Scientist: The target is an XRE family transcriptional regulator from Campylobacterota, possibly a single domain: MPSKYTDDSLEEFHRRIGLNVKLAREQKGITQLELSNMLGYKSVSVVSKAELCIERKYFGIDHLYQIAKVLDIDICDLIRTD

The starting binder is a nanobody, numbered sequentially along its chain: QVQLVESGGGLVQAGGSLRLSCAASRSDSIMYLVGWYRQAPGKQRELVADIVGNGVTSYADSVKGRFTIARDNAKNTAYLQMNSLKPEDTAVYYCNANLDEWLTERLWGQGTQVTVSS

Predicted starting complex, target first:
Amino acid sequence: MPSKYTDDSLEEFHRRIGLNVKLAREQKGITQLELSNMLGYKSVSVVSKAELCIERKYFGIDHLYQIAKVLDIDICDLIRTD
Amino acid sequence: QVQLVESGGGLVQAGGSLRLSCAASRSDSIMYLVGWYRQAPGKQRELVADIVGNGVTSYADSVKGRFTIARDNAKNTAYLQMNSLKPEDTAVYYCNANLDEWLTERLWGQGTQVTVSS
Repeated sequence: MPSKYTDDSLEEFHRRIGLNVKLAREQKGITQLELSNMLGYKSVSVVSKAELCIERKYFGIDHLYQIAKVLDIDICDLIRTD
Repeated sequence: QVQLVESGGGLVQAGGSLRLSCAASRSDSIMYLVGWYRQAPGKQRELVADIVGNGVTSYADSVKGRFTIARDNAKNTAYLQMNSLKPEDTAVYYCNANLDEWLTERLWGQGTQVTVSS
């Protein structure tokens, strides 16, 4: 594919990561607010926006490290696209 | 502009203890993903301990059982309690953390020297 379509593929990758976090959080039976509190965040804003990639806000690697640790899961479960 | 400031380093005899502190220069800055690292002369910087979220900790094998990382959210300060110090613990100790929830940049402190004499 021509290189100008790379942004669409990257956006889909970020959406998949957001979905993976959502599913992992829901498997633990916790809300976005509860996860935010476990991460020590002031509000739900990071989790709520990054799960849906709202305003092009995404979970970064440092977020995924922290999320995997507080949820006690393998970080690979958050990155896997298959 | 916010900075991370380490304190508590010094010279100590083997078997002794030190307590390092790391604080953001602004009291309203919350530290996220706080880590302590060390670098001895001629060696690569290595992770010593980190603390995530509401208190999930990890330690390097070389310090496990001797060092304890903790944070005081009310004082917005992280601590590294170092007990049973050995000469091989001699290094410059750095803290690092993100100061915003979007974790856009990791900040490093200037470092504090710990010297353990035999």

Where do they meet?

Colleague: Every structure and binding effect here is a model's prediction, plausible but unmeasured. The nanobody's CDR1 touches target Tyr41 and Lys42 in a loop, plus Tyr65 and Gln66 on a helix. CDR2 reaches that helix through Val70, and also target Asn37 and Met38. In CDR3, Glu101, Trp102 and Leu103 cover a patch including target Val46, Ala50, Asp62 and His63. We compare each variant with the parent sequence, the best design so far.

Scientist: What do Val52Ile and Gly53Ile do in CDR2?

Colleague: The variant ranks level with the parent sequence, which stays. Ile52 keeps target Gln66 and Lys69 but loses Val70, while Ile53 rests on target Leu39 and Gly40. Binder Asp50 loses its salt bridge to target Lys69, and Arg106 gains one to target Asp62. Gains and losses may cancel.

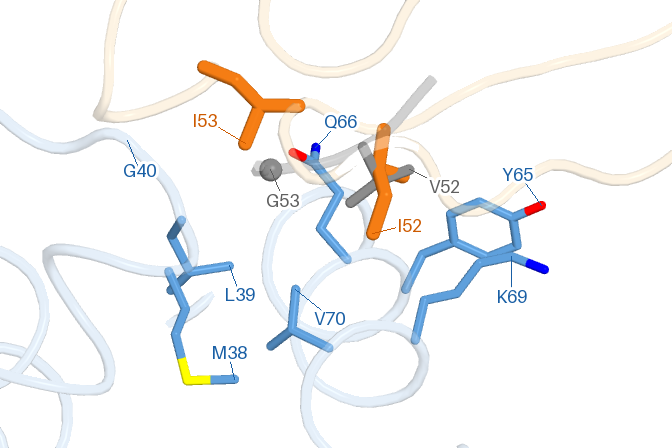
Val52Ile and Gly53Ile near target Leu39, Gly40, Gln66 and Lys69, with old side chains gray, new ones orange and target residues blue. In every panel, a dashed line is a polar contact in that particular model; the text follows the consensus of the predictions, so the two can differ.

Scientist: And Ile30Ser, Val52Thr and Asn98Ala, one in each CDR?

Colleague: That ranks far lower, with no reliable pose. Ile30 lies against target Lys42 in the parent sequence, Val52 against the helix, and Asn98 grazes target Asp62. Weaker hydrophobic packing could contribute, but no single edit can be blamed.

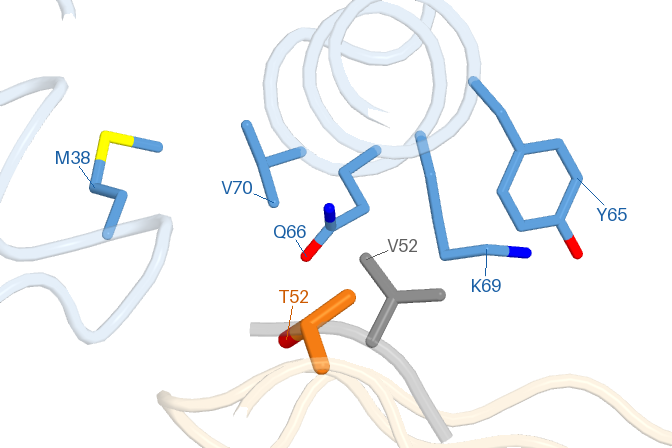
Val52Thr beside target Gln66, Lys69 and Val70.

Scientist: What about Ile30Leu with Arg106Glu in CDR3?

Colleague: Predicted affinity is much lower, and the binder's placement becomes uncertain. Arg106 sits at the edge of target Asp62, so glutamate might introduce charge repulsion. The reshaped side chain beside target Lys42 could also matter.

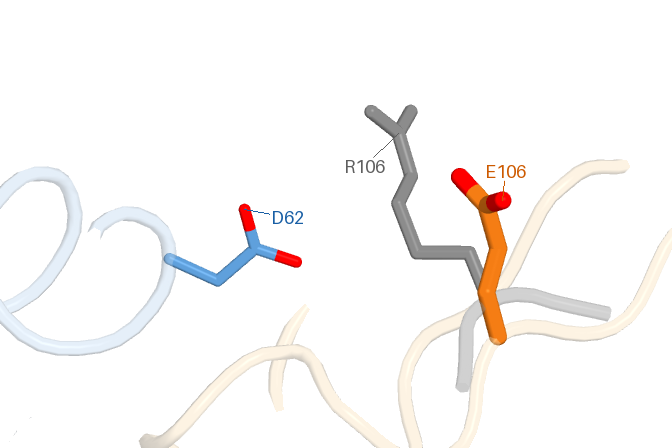
Arg106Glu near target Asp62, overlaid on the parent sequence's pose.

Scientist: How does Leu33Arg fare in CDR1?

Colleague: It scores about the same, so the parent sequence stands. Leu33 touches target Tyr65 and Gln66, whereas arginine keeps only Gln66. Binder Asn98 gains a hydrogen bond to Gln66 and Arg106 a salt bridge to target Asp62, but Glu101 loses its bond to the target's Lys42 backbone.

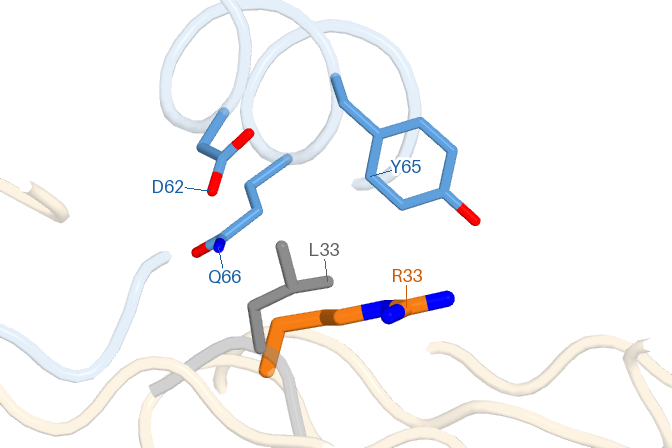
Leu33Arg near target Asp62, Tyr65 and Gln66.

Scientist: Suppose we pair Ile30Gly with Leu33Asn.

Colleague: Predicted affinity hardly moves, and neither edit is kept. Gly30 gives up target Lys42, while Asn33 hydrogen-bonds to target Gln66. Binder Asp50 loses its salt bridge again. Neither hydrophobic CDR1 side chain appears indispensable.

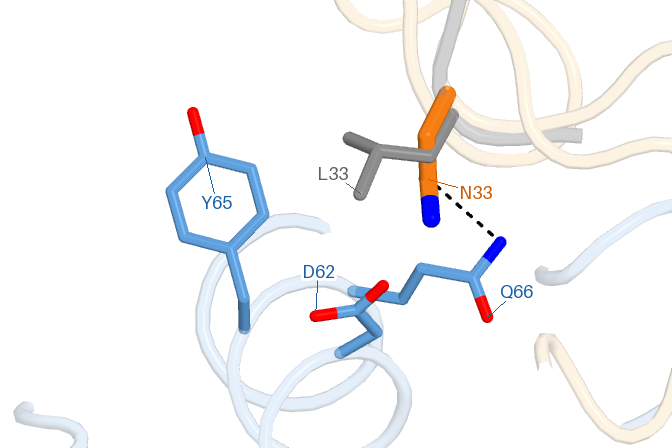
Leu33Asn near target Tyr65 and Gln66.

Scientist: What happens with Leu33Val, Gly53Leu and, in CDR3, Trp102Glu?

Colleague: The variant scores far below the parent sequence, and no convincing complex emerges. Trp102 normally spreads across target Val46, Lys49, Ala50 and Lys57. Glutamate cannot replace that broad hydrophobic face, making it a likely culprit, though it isn't tested alone.

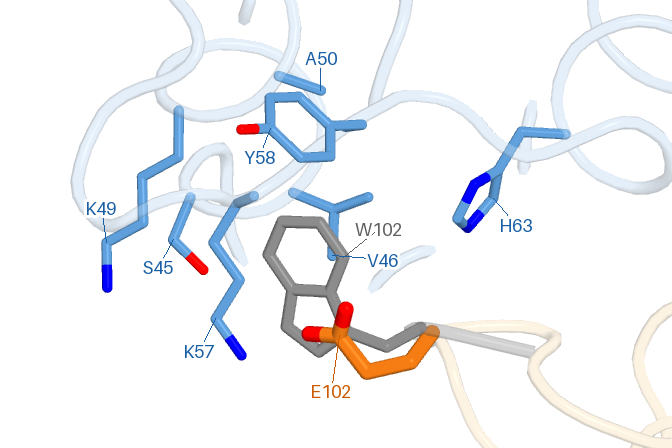
Trp102Glu near target Val46, Lys49, Ala50 and Lys57.

Scientist: And Ser58Thr in CDR2 with Leu103Ile in CDR3?

Colleague: This ranks higher and becomes the parent sequence. Thr58 preserves serine's hydrogen bond to target Lys69, while Ile103 loses leucine's steady hold on target Asp62 and His63. The contacts don't explain the gain.

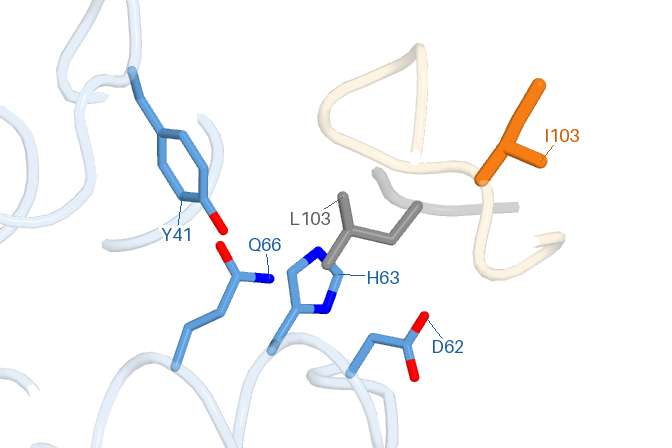
Leu103Ile near target Asp62 and His63.

Scientist: What comes of Ile30Tyr, Leu33Asn and Glu101Leu?

Colleague: They are expected to reduce affinity sharply, and the pose is unresolved. Glu101 lies against target Tyr41 and Val46 and hydrogen-bonds to the target's Lys42 backbone, which leucine's side chain cannot do. Asn33 is tolerated earlier, so suspicion falls more on Leu101 or the bulky Tyr30.

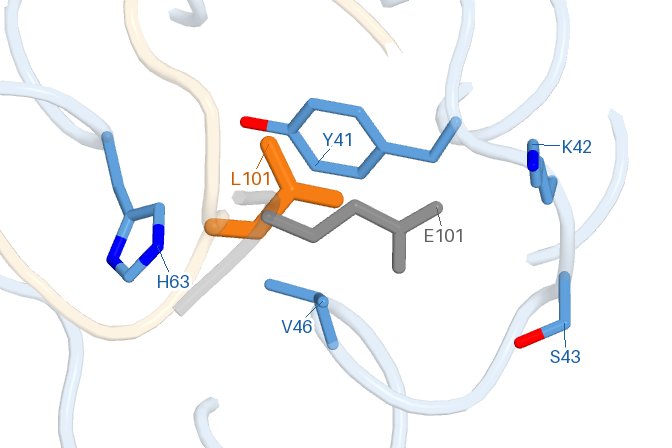
Glu101Leu near target Tyr41, Lys42, Val46 and His63.

Scientist: How about Val52Ile with Thr104Arg in CDR3?

Colleague: The modelled interaction gets weaker. Ile52 adds target Val70 to its contacts, and binder Ile103 reaches target Asp62 and His63. Thr104 brushes target Gly60 and Asp62, but arginine finds no steady partner despite the nearby acid. The added packing doesn't account for the decline.

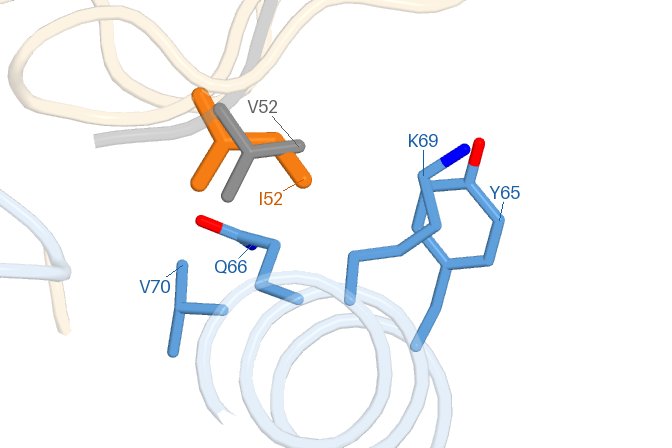
Val52Ile near target Gln66, Lys69 and Val70.

Scientist: Take Ile30Ser and Val52Thr again, now with Asn54Gly in CDR2.

Colleague: The ranking is essentially unchanged, so we keep the parent sequence. Ser30 only skims target Lys42, and Thr52 hydrogen-bonds to the target's Met38 backbone. Gly54 retains the backbone bond to Met38, which needs no side chain. Binder Gly53 gains a backbone bond to target Leu39, while Asn98 loses a hydrogen bond to target Asp62. Ser30 and Thr52 are thus tolerable in this setting.

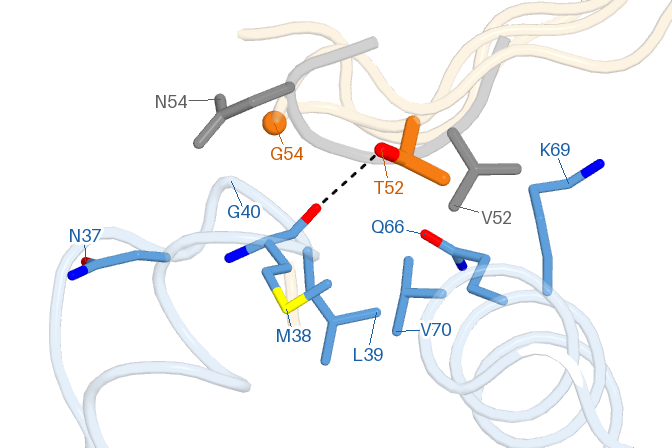
Val52Thr and Asn54Gly near target Met38, Leu39 and Lys69.

Scientist: What does Asp50Glu do in CDR2?

Colleague: It scores on a par with the parent sequence and isn't retained. The longer acid keeps the hydrogen bond to target Tyr65 and also leans on that residue. CDR3 gains packing around target His63, but binder Thr58 loses its bond to target Lys69, perhaps offsetting that.

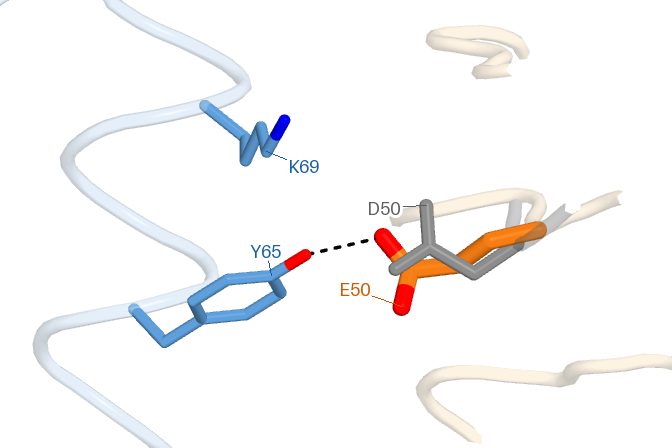
Asp50Glu near target Tyr65 and Lys69.

Scientist: And Asp50Val with Val52Pro?

Colleague: Predicted affinity falls steeply, with no trustworthy binding arrangement. Valine cannot make Asp50's hydrogen bond to target Tyr65, and proline may distort the backbone facing target Gln66 and Lys69. Either could be responsible.

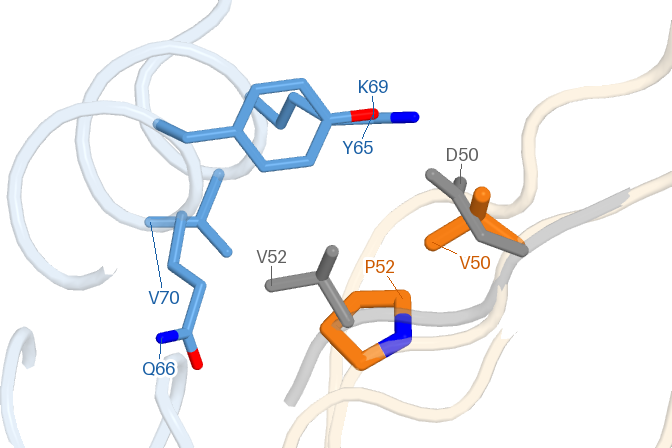
Asp50Val and Val52Pro near target Tyr65, Gln66 and Lys69, superimposed on the parent sequence's pose.

Scientist: What about Thr104Ser and Glu105Gly in CDR3?

Colleague: The modelled interaction is about as strong, and the parent sequence remains. Ser104 loses threonine's glancing contact with target Gly60 and Asp62, and position 105 has no steady partner before or after. Both seem peripheral here.

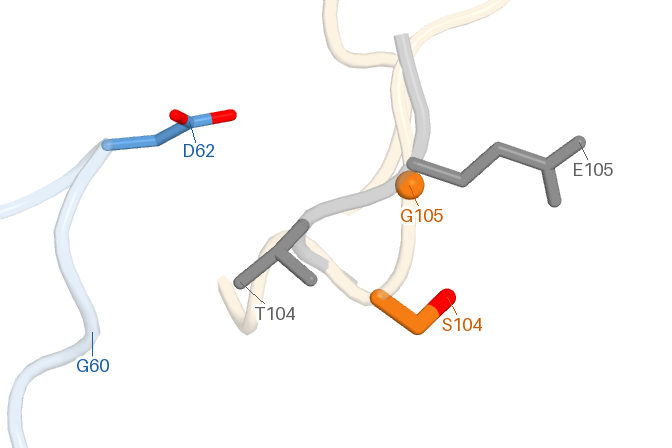
Thr104Ser and Glu105Gly near target Gly60 and Asp62.

Scientist: How do Asp50Trp, Asn54Leu and Glu101Ile fare?

Colleague: Together they rank lower. Trp50 still hydrogen-bonds to target Tyr65, and Leu54 adds contact with target Gly40. Ile101 stays against target Tyr41 and Val46 but lacks glutamate's bond to the Lys42 backbone. Binder Thr58 also loses target Lys69, and Trp102 loses target Ala50. These losses may add up, although a hydrophobic residue at 101 can evidently still dock.

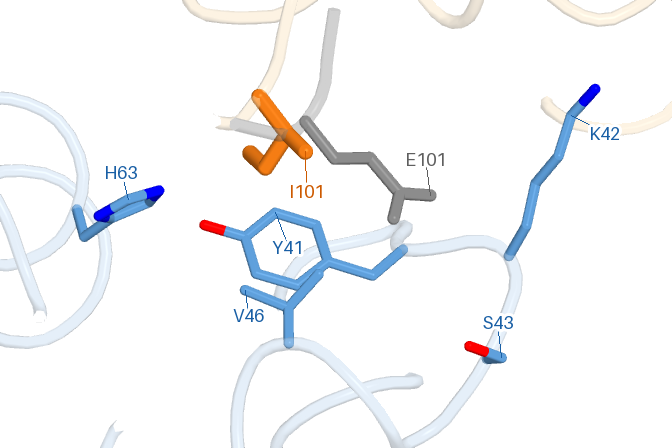
Glu101Ile near target Tyr41, Lys42, Val46 and His63.

Scientist: What if Asn54Gly comes with Asn98Ala?

Colleague: That is expected to enhance affinity, and both edits enter the parent sequence. Gly54 now only grazes target Met38, and Ala98 gives up the hydrogen bond to target Asp62. However, binder Leu33 and Ile103 settle against Asp62, and Ile103 against target His63. Smaller side chains may let their neighbors fit better. Ala98 also appears in a much lower-ranked variant, so context seems important.

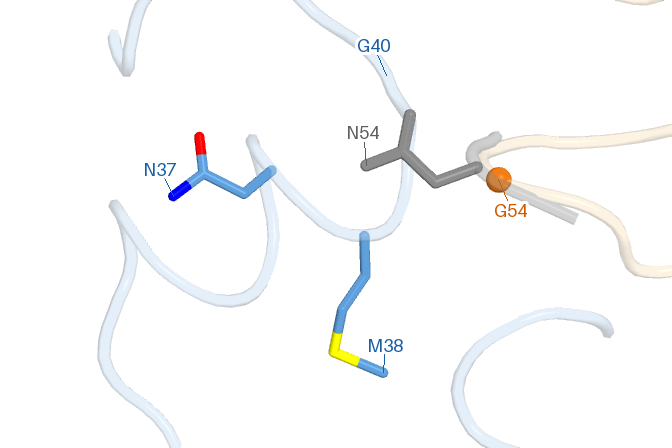
Asn54Gly near target Asn37, Met38 and Gly40.

Scientist: And Ser29Val in CDR1 with Ala98Phe?

Colleague: The pair scores below the parent sequence. Position 29 has no lasting target contact either way. Phe98 lies against target Asp62, while binder Leu33 loses its contact there and Arg106 its salt bridge. CDR2 gains contacts, including Asp50's salt bridge to target Lys69. The ring may fit poorly among its present neighbors around Asp62.

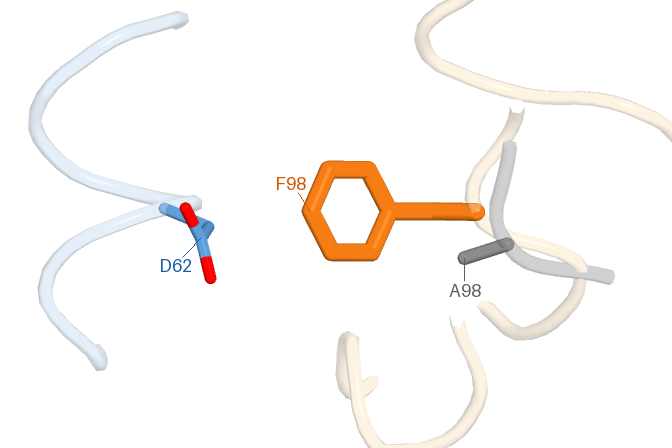
Ala98Phe beside target Asp62.

Scientist: What does Ile103Asn do alone?

Colleague: Predicted affinity is higher, so it joins the parent sequence. Asparagine gives up isoleucine's packing on target Asp62 and His63 without finding a steady partner. Binder Val52 gains target Leu39 and Val70, and Thr104 meets Asp62, while Leu33 and Arg106 lose it. A polar side chain may suit this polar patch better, though no direct bond shows that here.

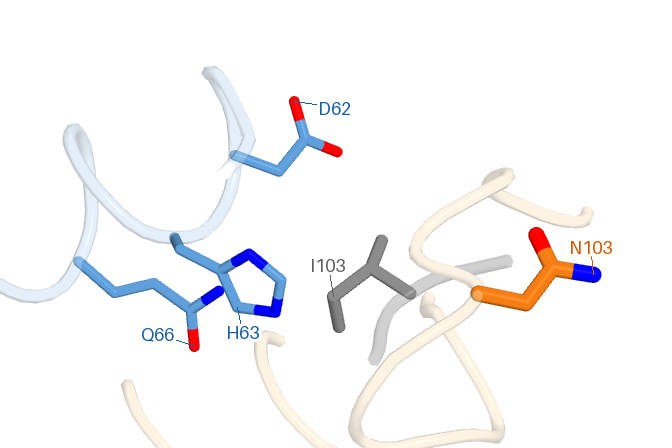
Ile103Asn near target Asp62, His63 and Gln66.

Scientist: How about Ser29Val and Ala98Phe again, together with Glu105Leu?

Colleague: The modelled interaction gets stronger, and all three are carried forward. Phe98 again meets target Asp62, while Val29 and Leu105 make no steady contact. Binder Asn103 now touches Asp62 and hydrogen-bonds to target His63. Trp102 trades target Lys49 for His63, and Thr104 withdraws. The contrast with the earlier Val29 and Phe98 variant could come from Asn103, Leu105 or both.

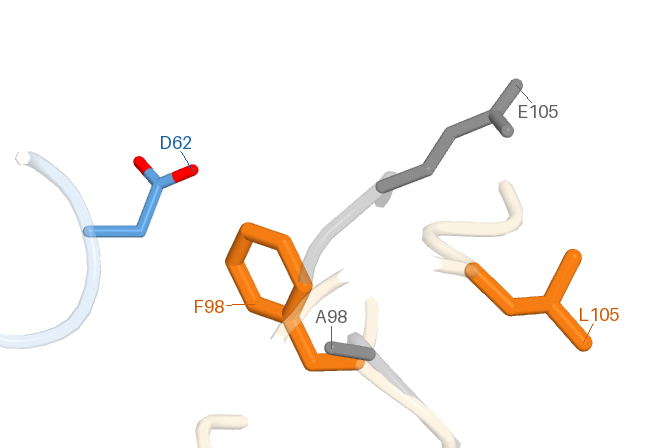
Ala98Phe and Glu105Leu with target Asp62.

Scientist: And the reversal, Asn103Ile?

Colleague: It ranks far lower, so Asn103 stays. Isoleucine lies against target Asp62 and His63 but cannot supply asparagine's hydrogen bond to His63. This lone edit suggests that polar pairing matters more here than hydrophobic packing.

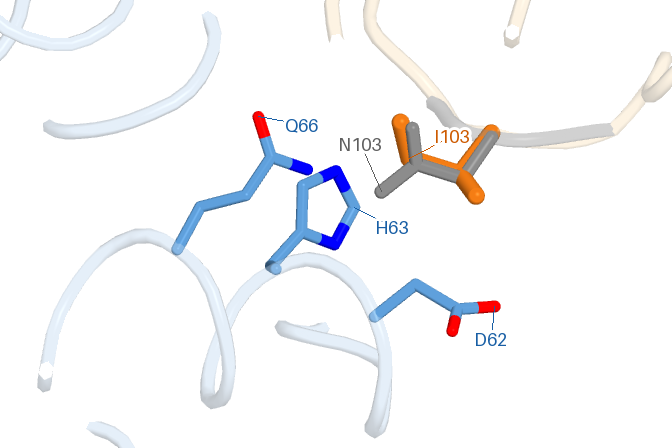
Asn103Ile near target Asp62, His63 and Gln66.

Scientist: Which design is best overall?

Colleague: The one carrying Ser29Val, Asn54Gly, Ser58Thr, Asn98Phe, Leu103Asn and Glu105Leu relative to the start. It ranks far above the starting nanobody, and its interface is predicted with confidence.

Its sequence is: QVQLVESGGGLVQAGGSLRLSCAASRSDVIMYLVGWYRQAPGKQRELVADIVGGGVTTYADSVKGRFTIARDNAKNTAYLQMNSLKPEDTAVYYCNAFLDEWNTLRLWGQGTQVTVSS

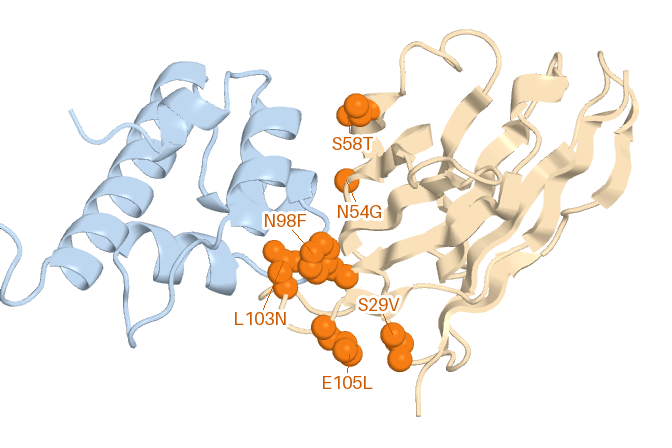
The whole final complex, with the target pale blue, the binder pale orange and side chains differing from the start as orange spheres.

Scientist: So what does this target want from a binder?

Colleague: The predictions favor hydrophobic cover combined with well-placed hydrogen bonds. In CDR3, that means a large aromatic at 102 over target Val46, Ala50 and Lys57, and glutamate at 101 beside target Tyr41 and the Lys42 backbone. The clearest single preference is asparagine over isoleucine at 103, facing target Asp62 and His63. Phenylalanine at 98 is favored only in company with Val29, Asn103 and Leu105.

In CDR2, the predictions favor a hydrogen-bonding side chain at 50 for target Tyr65, compact valine at 52 against the helix, and a hydroxyl at 58 for target Lys69. Glycine suffices at 54, where the backbone meets target Met38. CDR1 positions 30 and 33 tolerate some smaller or polar replacements.

Avoid isoleucine at 103 in the final setting. Be wary too of an acid at 102 or 106, an aliphatic residue at 101, and valine at 50 with proline at 52, though that evidence comes only from combined edits. Extra contacts alone do not reliably raise predicted affinity.